# Side-chain replacements in a minibinder against phosphoglycolate phosphatase

The target is phosphoglycolate phosphatase from Gammaproteobacteria: MHLVMFDIDGTLVDSHGFDGDLFAHAVRLELGVQVDGTWQSYRHVTDSGVLEEVLQQNLSAGERPQAFERVKRRFVGLVQDYIAKRPAGLAPIPGAPQLIKALRSRPGAVVAIATGGWRETAEMKLKAVGIEFGGLPFATSSDATARIDIMRLAEQQARLFGRITRRTYFGDAPWDKKASADLGYDFLAVGTRVEHPRSFDDLSDQESVLSVLGV

The starting minibinder is: MPRRFDRERFLRAARELSPEERRHLERFLEAFIQLLEGELRAIPDPADEDYLQRIVDFIEEEGFSPREYRDEEGREEALRIARELLRELRRR

Backbone model:
Amino acid sequence: MHLVMFDIDGTLVDSHGFDGDLFAHAVRLELGVQVDGTWQSYRHVTDSGVLEEVLQQNLSAGERPQAFERVKRRFVGLVQDYIAKRPAGLAPIPGAPQLIKALRSRPGAVVAIATGGWRETAEMKLKAVGIEFGGLPFATSSDATARIDIMRLAEQQARLFGRITRRTYFGDAPWDKKASADLGYDFLAVGTRVEHPRSFDDLSDQESVLSVLGV
Amino acid sequence: MPRRFDRERFLRAARELSPEERRHLERFLEAFIQLLEGELRAIPDPADEDYLQRIVDFIEEEGFSPREYRDEEGREEALRIARELLRELRRR
Repeated sequence: MHLVMFDIDGTLVDSHGFDGDLFAHAVRLELGVQVDGTWQSYRHVTDSGVLEEVLQQNLSAGERPQAFERVKRRFVGLVQDYIAKRPAGLAPIPGAPQLIKALRSRPGAVVAIATGGWRETAEMKLKAVGIEFGGLPFATSSDATARIDIMRLAEQQARLFGRITRRTYFGDAPWDKKASADLGYDFLAVGTRVEHPRSFDDLSDQESVLSVLGV
Repeated sequence: MPRRFDRERFLRAARELSPEERRHLERFLEAFIQLLEGELRAIPDPADEDYLQRIVDFIEEEGFSPREYRDEEGREEALRIARELLRELRRR
């Protein structure tokens, strides 16, 4: 089977306009610390990875576990409130819900989700754009700090469906491309943030995406 | 055709497994149920990847094809089947 693995932010959900700002806001509210959104400076560009570095730089080891949970809870609440204020829900990346549905019914493919976000907000965002994820291999920053470890967990879950003979990761950012290279995944870029020979502006040309996947 | 599941055929084949093979089949079914429930995070022994693949190959050969149940309707049916199989395998 072909393992077809997706990031969420900027790949399935058009969330860059709010997600990073709400994360930085949660950190400021709970810790009084400014996070400027220069995400590439972090060792692991994941919710747990960024927060762990922020805590290491600002709090004693004994304070970090409780502070971690306060920031995470605050961020989940901010995302929940953001979605609740939007009667139309969130915007998907164009074509994303339809592509996931089509791939889930393809005999030669297994769909997986591997995100740098925490599980609670990841699930809220997918639900808000109408992407069904029940029973999918699904790993998050709640499960591991490094993106490659999140992807390994999602792959491990996907192997319960059958033998994996090809692996593809869809992402929108430089850290998605790097993680794919490190694990030997084929990479498909979504949007324009990453220059890559195999890319799509969005996921609306389903026939072309399925053709490239060979499914 | 998402499934052609013969419960009795599967259980007969499973009862002929070694104790170690049967334990791995039960662990697979537990992990698969947790996955379908949205509760699975890590498989407890990732060093057994080759053994996991042999269990998947056995399950597919014996007429339970997890890959046929990847959509929402298939998820509910797979969950029903996996729970039933695990219950029957644990009977003494």

All structures and binding effects here are model predictions, and experiments might show something different.

Trial 1. The first replacement is R67→L, at a binder loop residue that rests against target M1. Predicted binding is essentially unchanged, and the starting design remains the parent sequence. Leucine keeps the M1 contact and adds target F161, so the positive charge here appears dispensable.

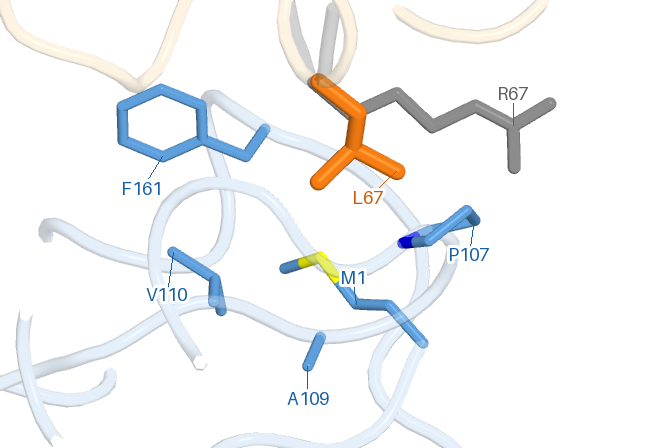
R67→L with target M1, P107, A109, V110 and F161, showing the old side chain in gray, the new one in orange and target residues in blue. The close-ups each come from a single predicted structure, whose polar contacts are dashed; the discussion ignores those that don't recur across predictions.

Trial 2. E62→Q removes a charge from a helix 3 residue that has no stable contact with the target. This is predicted to improve binding, and the variant becomes the parent sequence. Q62 also stays clear of the target. Elsewhere, binder A31 meets target L160 and binder Q53 hydrogen-bonds to the target R163 backbone, but other contacts disappear, leaving no clear explanation.

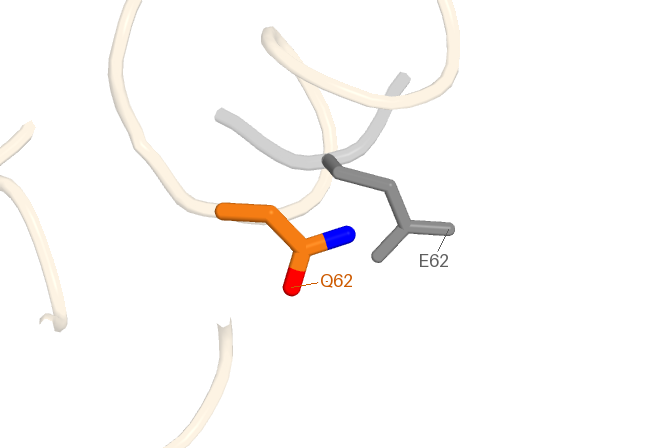
E62→Q, with no target residue near enough to be drawn.

Trial 3. L36→M and L40→M come together. L36, in helix 2, only grazes target G135, while loop residue L40 lies against target Q157 and hydrogen-bonds to it through the backbone. The binder is predicted to end up binding far worse, so the parent sequence stays. M40 preserves its contacts and M36 reaches target G135 and F161, but binder F32 loses F161. Methionine at 36 may displace its neighbor, although either replacement could be responsible.

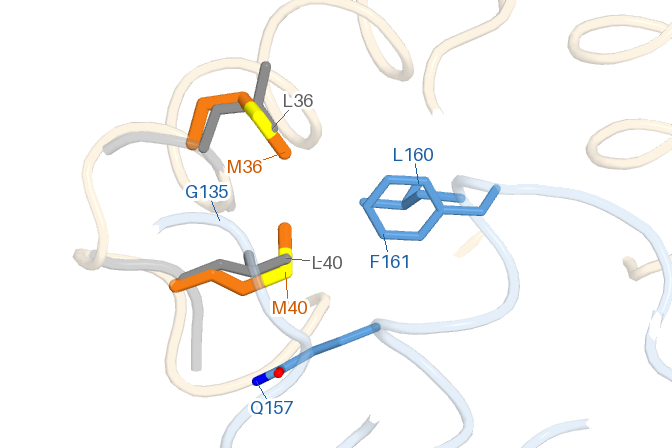
L36→M and L40→M with target G135, Q157, L160 and F161.

Trial 4. This trial combines F32→I, L36→F and E49→L. In the parent sequence, F32 sits against target F161, L36 skims target G135 and E49 forms a salt bridge with target R163. The computed outcome is a loss of binding, and all three are dropped. I32 contacts target L160 instead, F36 meets G135 and F161, and L49 touches target R159. A second ring on helix 2 may be a poor substitute for the one at 32, though the lost salt bridge could also contribute.

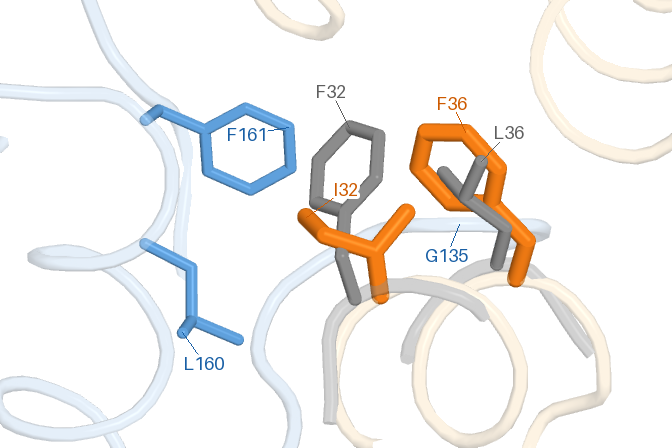
F32→I and L36→F with target G135, L160 and F161.

Trial 5. The replacements are E49→P, R67→S and R70→E. Binder E49 pairs with target R163, and R67 touches target M1. Loop residue R70 hydrogen-bonds with target R104, R106 and A109 and lies across P107, V110 and F161. Predicted binding weakens, and the parent sequence is retained. P49 has no lasting contact, S67 adds a backbone hydrogen bond to F161, and E70 shifts toward target V111 and L136. Losing the bonds to R106 and A109 may be costly, as may placing proline, which lacks a backbone NH, in helix 3.

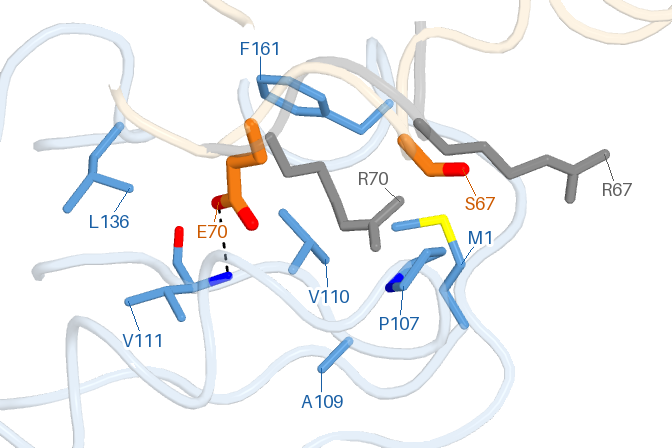
R67→S and R70→E with target M1, P107, A109, V110, V111, L136 and F161.

Trial 6. L35→K changes a helix 2 leucine nestled among target P137, L160 and F161. It is expected to impair binding severely and is discarded. Lysine hydrogen-bonds to target Q157 and the L136 backbone, but it leaves P137, and binder L40 loses its hold on Q157. The new bonds likely cannot repay the cost of putting a charge in a largely nonpolar pocket.

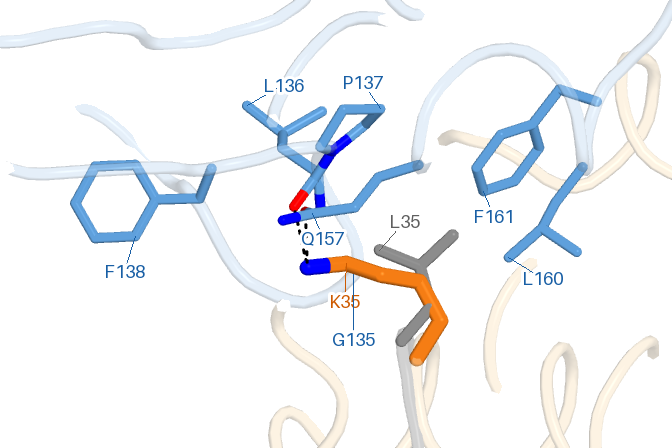
L35→K with target G135, L136, P137, F138, Q157, L160 and F161.

Trial 7. Q53→D, R70→Q and D71→S are tried together. Q53, in helix 3, touches target R163 and hydrogen-bonds to its backbone. Binder R70 spans the target around R104, A109 and V110, and D71 leans on R104. The binder is expected to bind better, and all three enter the parent sequence. D53 forms salt bridges with target R159 and R163, and binder D57 also pairs with R163. Q70 keeps the hydrogen bonds to R104 and A109, while S71 bonds to R104 backbone to backbone. Charge complementarity is a plausible reason, but the individual contributions are unresolved.

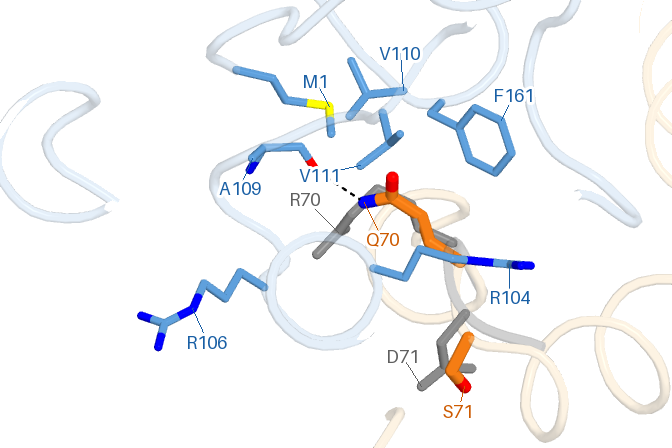
R70→Q and D71→S with target M1, R104, R106, A109, V110, V111 and F161.

Trial 8. F32→Y adds a hydroxyl to the binder ring that contacts target F161. The modelled result is a loss of binding, so phenylalanine stays. Tyrosine still meets F161, but binder R67 loses its backbone bond to that residue, and binder E68 and Q70 slip off target P107 and V110, respectively. The hydroxyl may be hard to accommodate without disturbing this binder loop.

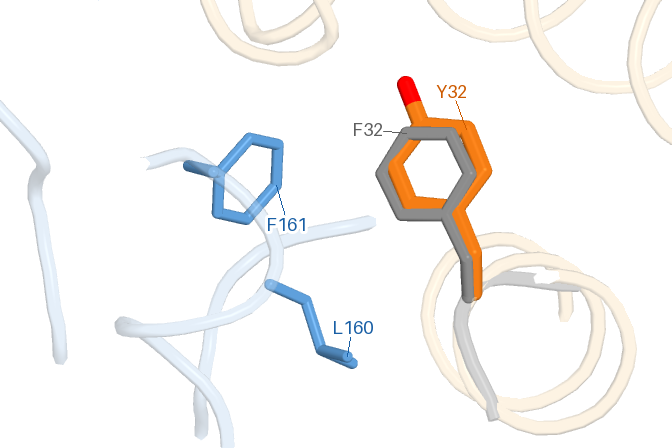
F32→Y with target L160 and F161.

Trial 9. L35→G is paired with I43→V. L35 contacts target P137, Q157, L160 and F161, and loop residue I43 contacts target Q156 and L160. Predicted binding is greatly weakened, and neither is kept. G35 merely brushes target G135, while V43 trades L160 for Q157. An emptied pocket at 35 is a likely cause, and glycine may also loosen the helix, but the valine could share the blame.

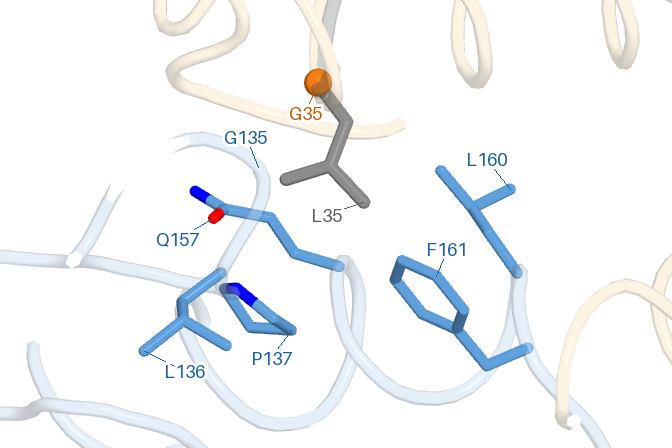
L35→G with target G135, L136, P137, Q157, L160 and F161.

Trial 10. R54→E and V56→A both alter helix 3, where R54 has no persistent target contact and V56 touches target L160. The pair is predicted to improve binding and joins the parent sequence. A56 settles against target G162, E54 just reaches target R163, and binder E49 and L52 gain contacts with target Q156 and R159, respectively. The smaller side chain may let the helix sit closer, and the charge reversal may suit the nearby target arginines.

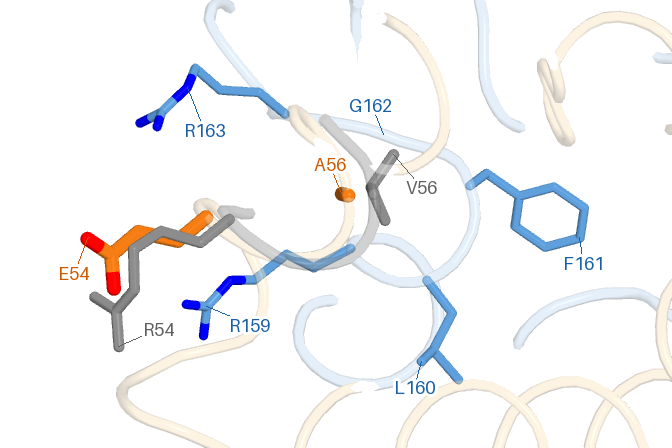
R54→E and V56→A with target R159, L160, F161, G162 and R163.

Trial 11. Here the replacements are A31→T, E54→K and Q70→Y. A31 touches target L160, and E54 lies at the edge of target R163. Q70 hydrogen-bonds with target R104 and A109 and contacts V110 and F161. The binder ends up binding much worse in the prediction, leaving the parent sequence in place. T31 and K54 keep similar contacts, while Y70 adds bonds to the backbone of target L103 and R106 but leaves V110. Binder R41 also loses its salt bridge to target D143. Added bulk or a positive charge near R163 could each be responsible.

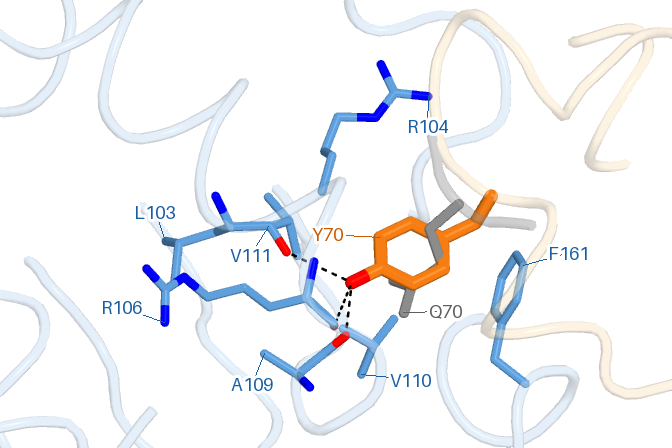
Q70→Y with target L103, R104, R106, A109, V110, V111 and F161.

Trial 12. D53→W accompanies E72→R. D53 bridges target R159 and R163, whereas loop residue E72 sits against the like-charged target E132. The computed outcome is a large loss of binding, and both are rejected. W53 lies along target R159, G162 and R163 without the salt bridges, and R72 touches E132 without forming one. Any relief from repulsion at 72 seems too small to offset the lost charge pairing.

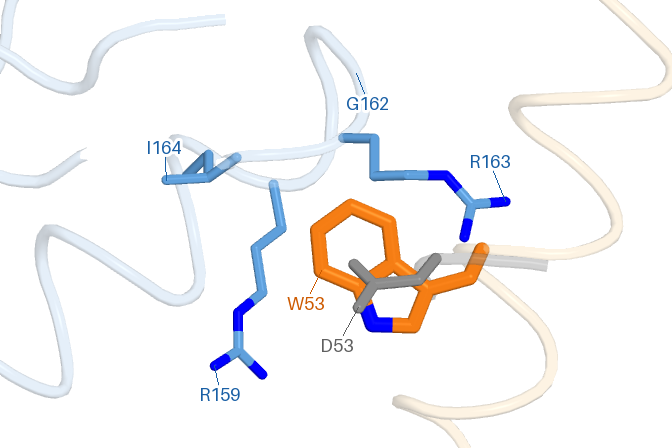
D53→W with target R159, G162, R163 and I164.

Trial 13. This trial makes F32→L, L36→Q and A42→I. F32 rests on target F161, L36 lightly touches target G135 and F161, and loop residue A42 skims target L153 and Q156. Predicted binding falls sharply, so the parent sequence stands. L32 only grazes target L160, Q36 remains peripheral and I42 gains firmer contact with L153. Loss of the contact between the two phenylalanines is a reasonable suspect, as in trials 3 and 4, though it is not isolated.

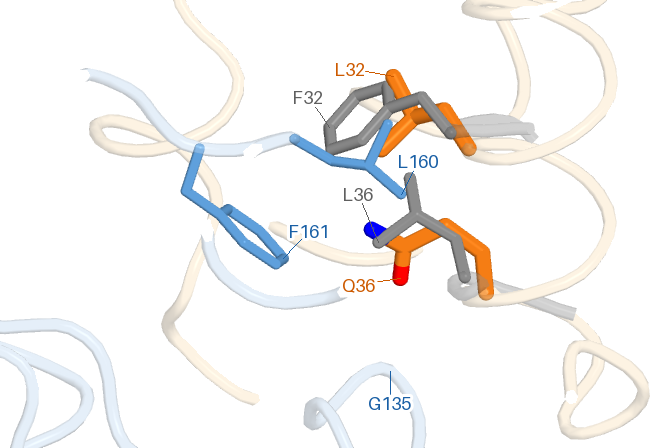
F32→L and L36→Q with target G135, L160 and F161.

Trial 14. D53→W is now made alone, replacing the aspartate that pairs with target R159 and R163. It is predicted to impair binding greatly and is not carried forward. Tryptophan contacts only R159, while binder E49 loses its backbone bond to R159 and binder A56 leaves target G162. This replacement is thus sufficient for a large predicted loss without E72→R, likely because it both removes the charge and crowds helix 3 away from the target.

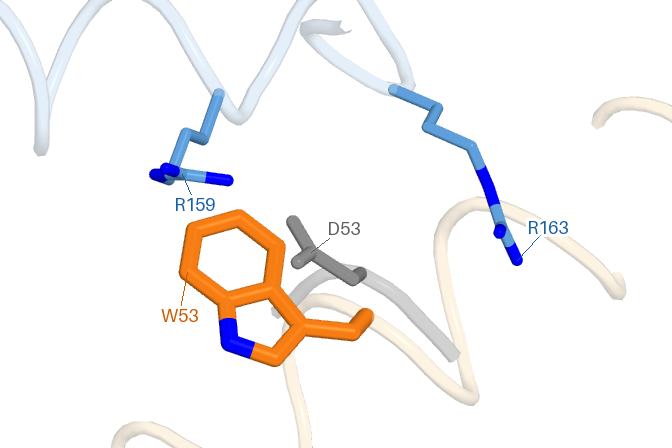
D53→W with target R159 and R163.

Trial 15. E49→V is combined with E68→S. E49 now makes hydrogen bonds to target Q156 and R159 and a salt bridge with R159, while loop residue E68 touches target P107. The binder is predicted to bind about as well as before, and the parent sequence is unchanged. V49 keeps the Q156 contact and the backbone bond to R159, and S68 barely reaches P107. The salt bridge at 49 seems expendable here, perhaps because binder D53 also engages R159.

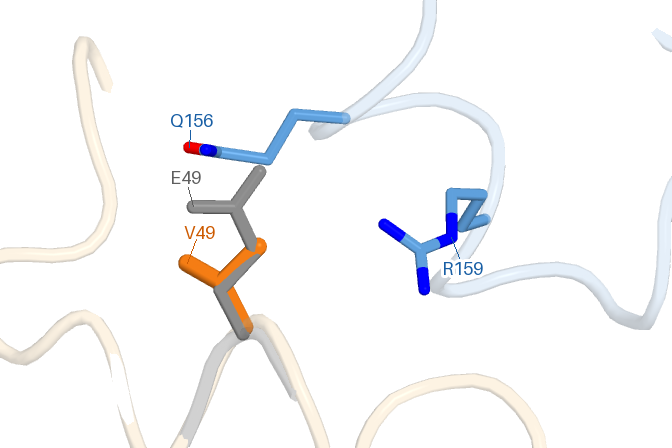
E49→V with target Q156 and R159.

The best design carries Q53→D, R54→E, V56→A, E62→Q, R70→Q and D71→S. It has a confidently modelled interface and is predicted to bind far better than the starting design.

Its sequence is: MPRRFDRERFLRAARELSPEERRHLERFLEAFIQLLEGELRAIPDPADEDYLDEIADFIEEQGFSPREYQSEEGREEALRIARELLRELRRR

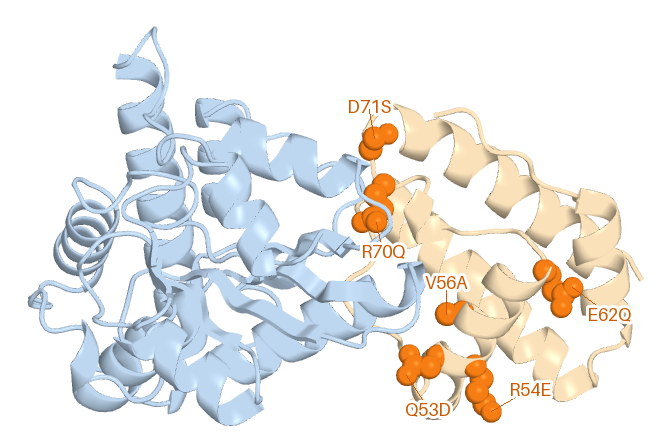
The final complex, with the target in pale blue, the binder in pale orange and side chains that differ from the start as orange spheres.

The predictions favor a nonpolar center over target L160 and F161, supplied by binder F28, A31, F32 and L35, with the loop from 40 to 43 holding target Q156 and Q157. Beside it, they favor an acidic helix 3 facing target R159 and R163, particularly aspartate at 53, supported by D57. Alanine at 56 with glutamate at 54 is favored as a pair, and glutamine at 70 and serine at 71, which hydrogen-bond with target R104, belong to another favorable combination. Glutamine is preferred to glutamate at 62 for unclear reasons, while positions 49, 67 and 68 tolerate some change.

The clearest things to avoid are lysine at 35, tyrosine at 32 and tryptophan at 53. Combined replacements also argue, less directly, against shrinking 32 or 35 and against enlarging 36. Extra contacts or hydrogen bonds are not enough to raise predicted affinity when they come at the expense of the nonpolar center or the charge pairing at 53.